# Tuning an antibody against a MarR-type protein

A single aspartate, set in a helix among arginines and glutamates, marks this site on an HTH MarR-type domain-containing protein. Nearby lie a glycine-rich loop and more helical arginines. All structures and binding effects here were computed, and none was measured.

Target sequence: MTEDPVDRIVLQWRRERPDLDPSPMGIFGRIYRIARLMGDRMEEVHGAHGLGRGEFDVLATLRRAGEPYTLSPKAITATLMLTSGGMTGRLDRLERAALIVRAPDPDDRRALRVSLTAQGLQVIDEAVAAGLGPQHEALAALPEEDRERLGALLRTLLGELE

Starting antibody Fv: VH: EVQLVESGGGLVQPGGSLRLSCAASGFNFKYDRMTWVRQAPGKGLEWVSYINISGRLTYYADSVKGRFTISRDNSKNTLYLQMNSLRAEDTAVYYCARDEQYFNVFPLDVWGQGTLVTVSS VL: DIQMTQSPSSLSASVGDRVTITCQASQDIDSELNWYQQKPGKAPKLLIYDASKLHTGVPSRFSGSGSGTDFTFTISSLQPEDIATYYCQQYEVHPRTFGQGTKVEIK

Predicted structure:
């Protein structure tokens, strides 16, 4: 039986404050450490494709939207999964890298739309595929049933906090 | 209790080499990204290098690229900066800093005291 | 790289004065900006994070505001111990770039 660092923290709190139930620290402490470690692995993968976290998140959002891989800046902001940050700066960097283009919306000439270029599509498709490797590897210790159960539990918790 | 302590600075001739160390205590070093920042005498702060948790992703300022190597040994809670082909303009106090962002932790929120590197004949 | 431009490069003010330092980023960084105080011979000390949030233990006379590209750091009533150089620093991307610094002196 192996104790991890989070178990030690919980045990310390049980000793110092026996009047409190520190068991939630066990859950959130592990979520927190997992998010940091996976974030680091994802940074390595995205960095190998020339992408920071913010840039990846924008490209992935456009890619998930389906053909013609086009959204307004507002719609991109509303559907980012991983990051907050300066949207205009991210779009400027991605456009300078020729991974997106910005153009007037054909249905409203005062609005802008953001689209993946062919190069942007290639880069994000490669980065997404590469990023799944470390994720599958991290989950390998869990049987498929447990992965599904964990996903469902995290969905419930996320819904409560949002 | 969170501490970073730099060492390894000193006087070195141009073209020489030094290895700086940064010893971490009071936090779990192997979960934190790290950065080196330097400050030439009477000058501002200049970012030097970054390293991720695993040590496989590194970035360097153009002024040191190809001459400096950042590394880490997570088993020893130690960050390193190998400085080769040193020049007079590398004369500075070198700081290590924690470069993480998560709940209640912000990039470069914890700094060491600095170690002086002087490059002079 | 995102350039950070501070203004002024130095200033001199009396005890009790309101001091204002500005920082401009070359790209939109939302609120991913820190302010540091550095006293001579010492390492930089974090004062303000996330553009406007006061770090633990920092006196309330220090404040920050702004988002996007334009940021302001304020000392509401300058004290003798506030003699230092102040730096802004962005953390939207790597490298984590700094402003050139603002030296604050007492008249």
């Amino acid at each position: 039986m192996t104790e991890d660092p989070v178990d030690r923290i919980v045990l310390q709190w049980r000793r110092e404050r026996p009047d409190l139930d520190p068991s939630p620290m066990g859950i959130f402490g592990r979520i927190y450490r997992i998010a940091r470690l996976m974030g680091d692995r994802m940074e390595e993968v995205h960095g190998a494709h020339g992408l920071g976290r913010g840039e990846f998140d924008v490209l992935a959002t456009l890619r998930r939207a389906g053909e013609p891989y086009t959204l307004s800046p507002k719609a991109i902001t509303a559907t980012l999964m991983l990051t907050s940050g300066g949207m205009t700066g991210r779009l400027d960097r991605l456009e300078r890298a020729a991974l997106i283009v910005r153009a007037p919306d054909p249905d409203d000439r005062r609005a802008l739309r953001v689209s993946l270029t062919a190069q942007g599509l290639q880069v994000i498709d490669e980065a997404v595929a590469a990023g799944l490797g470390p994720q599958h590897e991290a989950l390998a210790a869990l049987p498929e049933e447990d992965r599904e159960r964990l996903g469902a539990l995290l969905r419930t918790l996320l819904g409560e906090l949002e | 209790e969170v501490q970073l302590v730099e060492s390894g600075g000193g006087l070195v001739q141009p073209g020489g080499s030094l290895r700086l160390s940064c010893a971490a205590s009071g936090f779990n070093f192997k979960y934190d990204r790290m950065t080196w920042v330097r400050q030439a005498p009477g000058k501002g702060l200049e970012w030097v290098s970054y390293i991720n948790i695993s040590g496989r992703l590194t970035y360097y300022a153009d002024s040191v690229k190809g001459r400096f190597t950042i590394s880490r040994d997570n088993s020893k809670n130690t960050l390193y900066l190998q400085m080769n082909s040193l020049r007079a303009e590398d004369t500075a106090v070198y700081y290590c800093a924690r470069d993480e962002q998560y709940f209640n932790v912000f990039p470069l929120d914890v700094w060491g005291q600095g170690t002086l590197v002087t490059v002079s004949s | 790289d995102i350039q950070m431009t501070q203004s002024p490069s130095s200033l001199s003010a009396s005890v009790g004065d309101r001091v204002t330092i500005t920082c401009q980023a070359s790209q939109d960084i939302d609120s991913e900006l820190n302010w540091y105080q550095q006293k001579p011979g010492k390492a930089p000390k974090l004062l303000i994070y996330d553009a406007s949030k006061l770090h633990t233990g920092v006196p309330s006379r220090f404040s920050g505001s702004g988002s996007g590209t334009d940021f302001t750091f304020t000392i509401s009533s300058l004290q003798p111990e506030d003699i230092a150089t102040y730096y802004c620093q962005q953390y939207e991307v790597h490298p984590r770039t700094f402003g050139q610094g603002t030296k604050v002196e007492i008249k």

HC and LC mark residues of the antibody's heavy and light chains, and residues without a prefix are the target's. Numbering runs sequentially along each chain. A script chose the mutations, and each design was built on and compared with the best so far, called the reference.

## Design 1: HC I53->M and LC V93->D

These mutations put a flexible side chain in CDR-H2 and a negative charge in CDR-L3. The starting antibody had no reliable placement on the target, so the old residues' contacts were unknown. Following the mutations, the target was predicted to be bound worse than by the reference. The placement stayed uncertain, leaving no structural explanation.

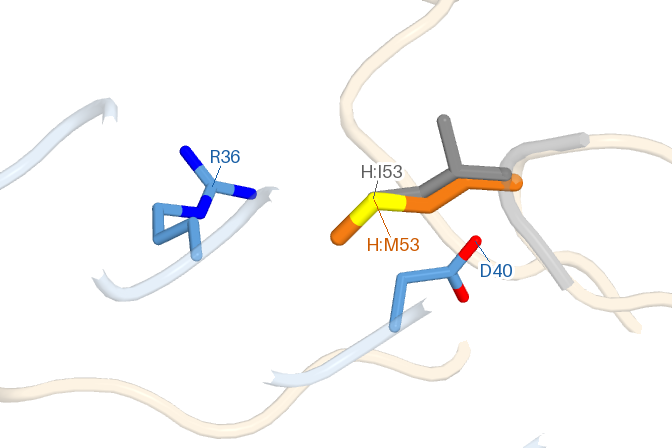
HC I53->M near R36 and D40, with the old side chain gray, the new one orange and target residues blue. Dashes in these pictures mark polar contacts in a single prediction; the text counts only contacts that most of the models share.

## Design 2: HC I53->R and HC L108->I

An arginine entered CDR-H2, and a leucine in CDR-H3 became its branched isomer, again with no known contacts. The result was likely a poorer binder than the reference. No dependable complex emerged to show why.

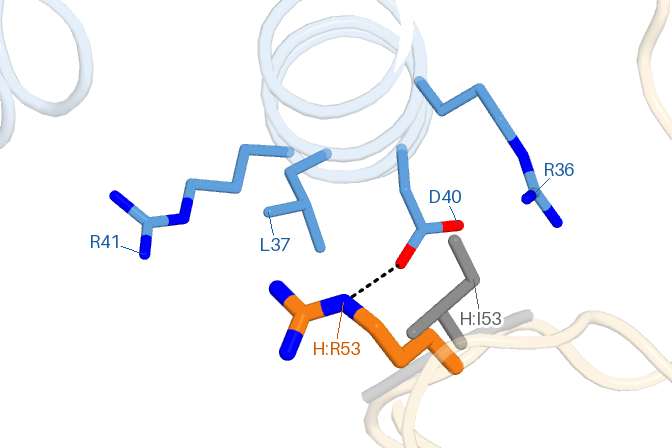
HC I53->R with R36, L37, D40 and R41.

## Design 3: HC Y31->G and HC Y102->D

Tyrosines with unknown contacts were removed from CDR-H1 and CDR-H3. For this binder, the pair was predicted to hinder binding. The pose was still unresolved, and the starting antibody remained the reference.

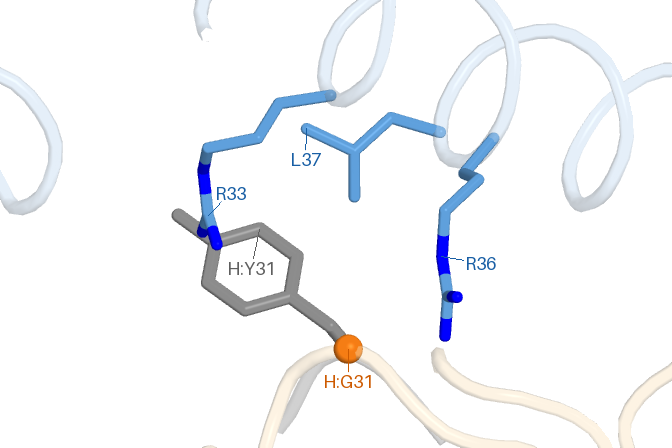
HC Y31->G beside R33, R36 and L37.

## Design 4: HC D32->Y and HC I53->M

An aromatic ring replaced a charge in CDR-H1, alongside the methionine in CDR-H2. Neither old residue had assignable contacts. In the model, this variant engaged the target more strongly than the reference did, and it took over that role.

A credible pose appeared. HC M53 rested against L37 and D40 and hydrogen-bonded to D40 through its backbone, while HC Y32 only grazed R36. Methionine's flexibility may suit this helix surface, but it had also featured in design 1, and neither mutation was tested alone.

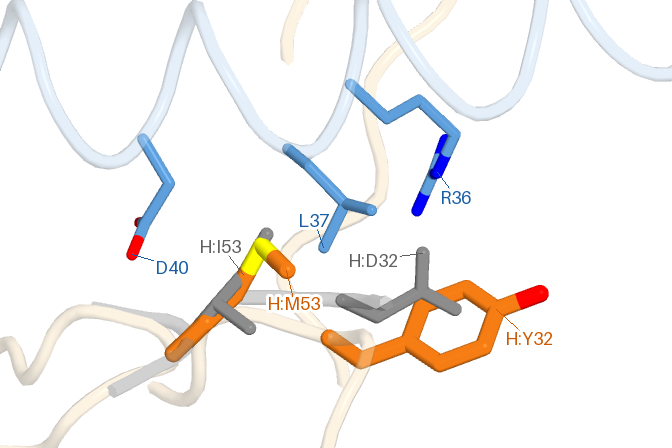
HC I53->M and HC D32->Y with R36, L37 and D40.

## Design 5: HC N104->V

This CDR-H3 asparagine lightly brushed R53, L82, T83 and S84. Following its mutation to valine, the target was predicted to be bound far worse than by the reference. The pose became uncertain again. Such faint contacts hardly explained the loss, though a branched, nonpolar side chain may have disturbed the loop's shape.

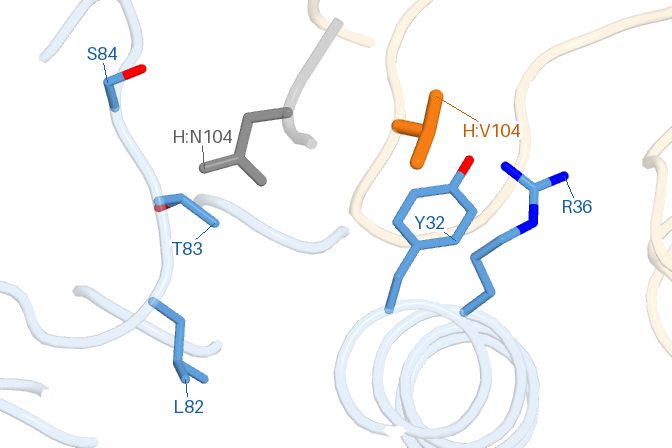
HC N104->V laid onto the earlier design's pose, with Y32, R36, L82, T83 and S84.

## Design 6: LC D30->G

The CDR-L1 aspartate lay against G85 and hydrogen-bonded to its backbone. Glycine here gave what was likely a better binder, and it became the reference.

LC G30 only skimmed S84, G85 and G86, but neighboring LC S31 gained a backbone-to-backbone hydrogen bond with S84. Removing the side chain probably let the two loops settle together.

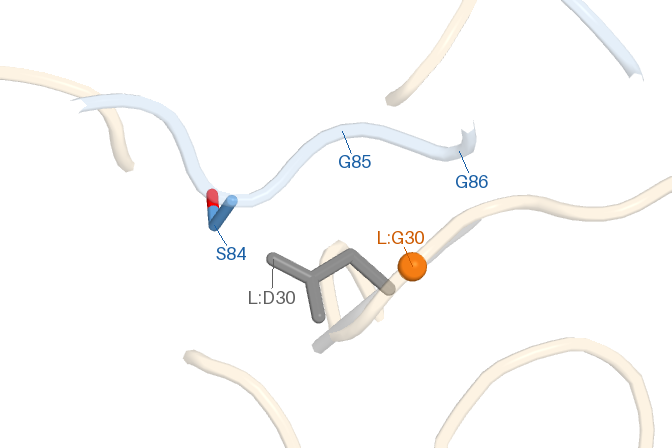
LC D30->G next to S84, G85 and G86.

## Design 7: HC R56->K and LC G30->S

HC R56 in CDR-H2 packed against E44 and formed a salt bridge with it, while LC G30 skimmed the target loop. Together, the mutations were predicted to hinder binding and were dropped.

The lysine kept the packing without the bridge, and the serine pressed on G85. Hydrogen bonds vanished from LC D28 to the T88 backbone and from LC S31 and LC E32 to S84. This fitted a preference for glycine at LC 30, although the lysine may have shared the blame.

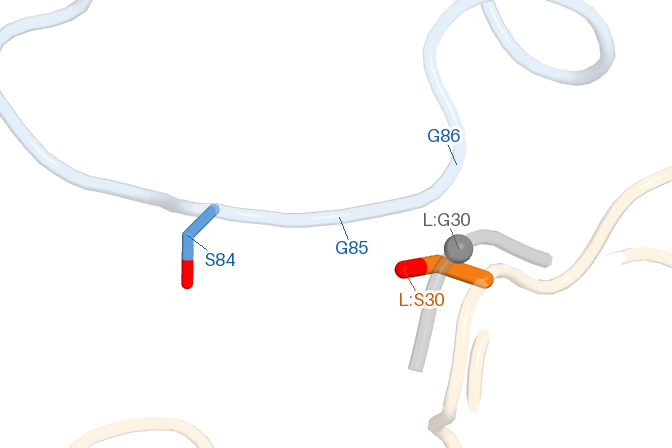
LC G30->S against S84, G85 and G86.

## Design 8: HC Y31->T and HC S54->R

HC Y31 hydrogen-bonded to R33, packed on L37 and bonded to R36 through its backbone. HC S54 hydrogen-bonded to E44 and, through its backbone, to D40. The double variant was computed to engage the target more strongly than the reference did, and both mutations were carried forward.

The threonine kept the backbone bond to R36. HC R54 took over the E44 salt bridge from HC R56, despite sitting near the positive R41. That pairing may have helped, but its effect could not be separated from the threonine's.

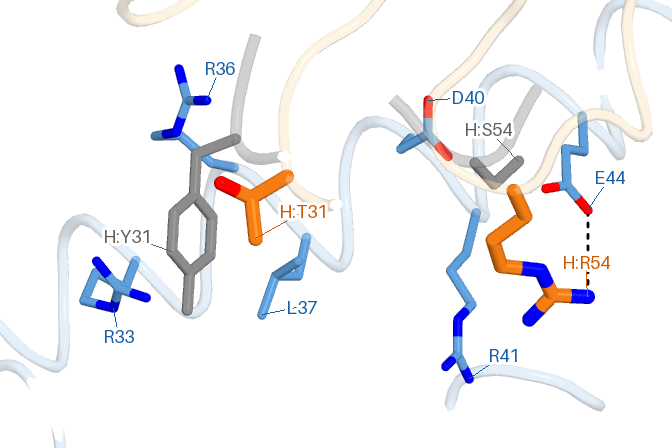
HC S54->R and HC Y31->T with R33, R36, L37, D40, R41 and E44.

## Design 9: LC E32->P

This CDR-L1 glutamate formed salt bridges with R53 and R90, hydrogen-bonded to S84 and packed against S84 and G85. With proline, the target was predicted to be bound about as well as by the reference, which stayed.

The proline made no lasting contact, and HC F106 left R53. However, LC I29 gained a backbone-to-backbone bond with G86, and LC R96 no longer sat near the like-charged R53. These changes may have offset the losses.

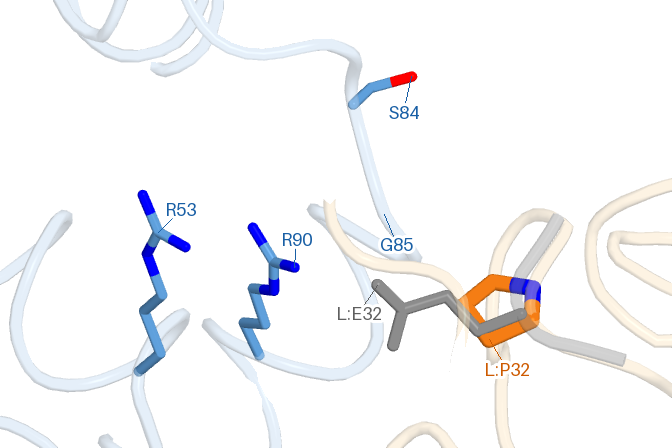
LC E32->P with R53, S84, G85 and R90.

## Design 10: HC V105->S

This CDR-H3 valine had no persistent contact with the target. The serine version was likely a better binder and became the reference. It made no lasting contact either, so the interface did not explain the gain. A small polar residue may have suited the loop's shape or solvent exposure.

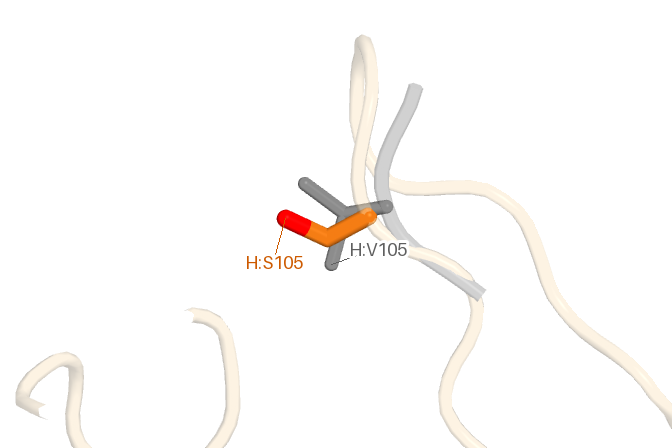
HC V105->S, with no target residue close enough to draw.

## Design 11: HC R33->Q

The CDR-H1 arginine lay against D40 and formed salt bridges with D40 and E43. For this binder, glutamine was predicted to hinder binding and was not kept.

Only a hydrogen bond to D40 remained at this position. HC E100 also lost its salt bridge with R36, while the LC Y91 backbone gained a bond to R53. A neutral amide probably could not replace a positive charge serving two carboxylates.

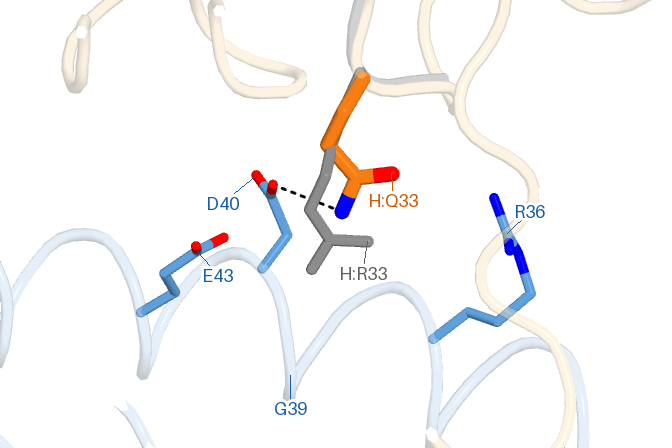
HC R33->Q with R36, G39, D40 and E43.

## Design 12: HC R56->A and LC D28->Q

HC R56 now merely packed against E44. LC D28 touched G86 and T88 and hydrogen-bonded to the T88 backbone. The modelled variant engaged the target about as strongly as the reference did, and was set aside.

The alanine still touched E44, and HC R54 gained packing there. The glutamine kept only its T88 packing, while LC S31 and LC E32 loosened their hold on S84. The lost contacts were perhaps minor or compensated.

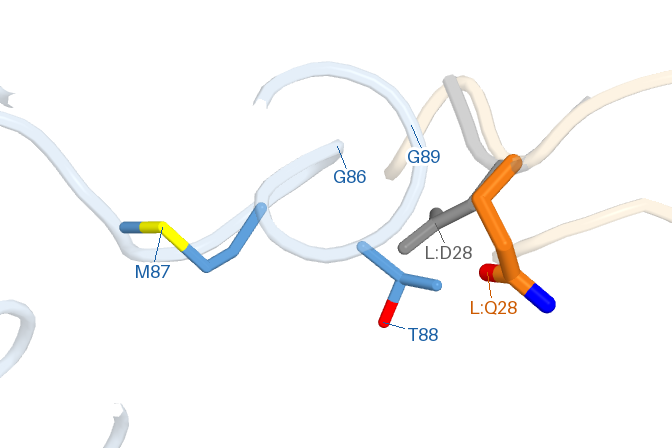
LC D28->Q beside G86, M87, T88 and G89.

## Design 13: HC Y50->F

This CDR-H2 tyrosine hydrogen-bonded to E43. Without its hydroxyl, the target was predicted to be bound about as well as before, so the reference stood. The phenylalanine made no steady contact, and the LC Y91 backbone gained a bond to R53. The hydroxyl therefore seemed dispensable.

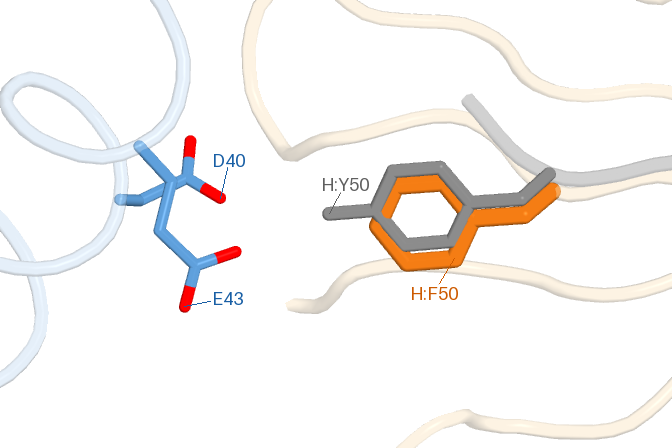
HC Y50->F near D40 and E43.

## Design 14: HC R56->G

This mutation alone removed the side chain resting against E44. The result was likely on par with the reference and was not adopted.

The glycine backbone bonded to E44, the HC R54 backbone bonded to D40, and LC E92 packed against R93. With HC R54 supplying the salt bridge, a second arginine was apparently unnecessary.

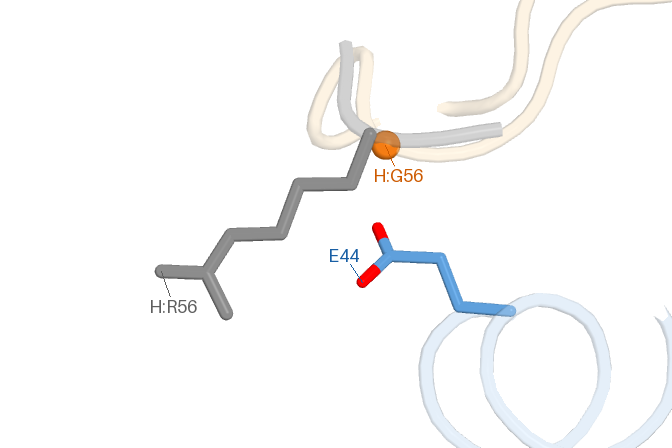
HC R56->G next to E44.

## Design 15: HC N52->D

This CDR-H2 asparagine packed against and hydrogen-bonded to both D40 and E44. Aspartate was predicted to hinder binding and was rejected.

It still touched D40, now charge against like charge, and both hydrogen bonds were gone. HC R33 lost its bridge to E43 and came near the positive R36. New contacts from HC Y59 to E43 and HC Q101 to R36 did not make up for this. Swapping a hydrogen-bond donor for a negative charge probably unsettled the whole acidic patch.

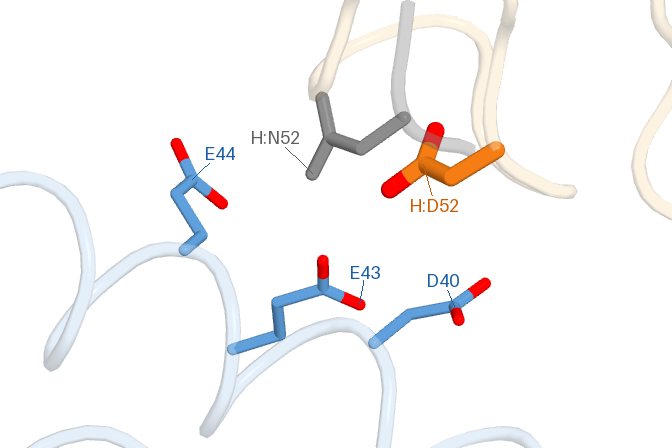
HC N52->D with D40, E43 and E44.

## What the target wants

The best was design 10, with a confidently modelled interface and far better predicted binding than the start. It carried HC Y31->T, HC D32->Y, HC I53->M, HC S54->R, HC V105->S and LC D30->G.

Final sequence: VH: EVQLVESGGGLVQPGGSLRLSCAASGFNFKTYRMTWVRQAPGKGLEWVSYINMRGRLTYYADSVKGRFTISRDNSKNTLYLQMNSLRAEDTAVYYCARDEQYFNSFPLDVWGQGTLVTVSS VL: DIQMTQSPSSLSASVGDRVTITCQASQDIGSELNWYQQKPGKAPKLLIYDASKLHTGVPSRFSGSGSGTDFTFTISSLQPEDIATYYCQQYEVHPRTFGQGTKVEIK

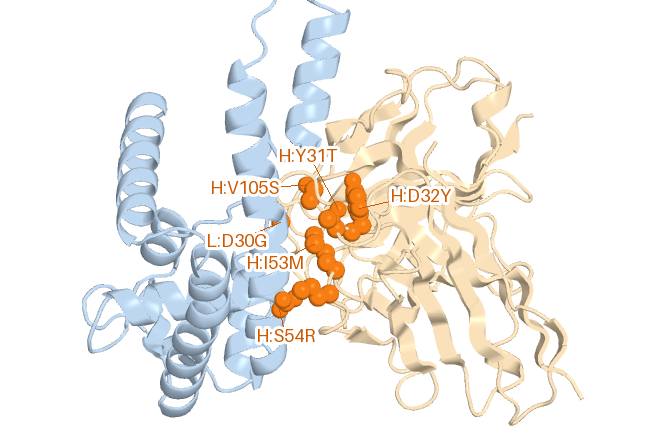
The final complex, with the target pale blue, the binder pale orange and side chains that differ from the start as orange spheres.

The predictions favored positive charges and hydrogen-bond donors facing D40, E43 and E44, most clearly arginine at HC 33 and asparagine at HC 52. HC M53 and HC R54 also gripped this helix, though each arrived with another mutation. Along the S84 to G86 loop, they favored glycine at LC 30 and backbone pairing. In CDR-H3, they preferred the small polar HC N104 and HC S105 to valine.

Glutamates met the target's arginines, with HC E100 at R36 and LC E92 at R90 and R93, but neither was mutated. LC E32, the HC Y50 hydroxyl and, with HC R54 present, the HC R56 side chain proved replaceable in the model. The changes to avoid were neutralizing HC 33, placing an acid at HC 52, restoring bulk at LC 30 and, above all, putting valine at HC 104.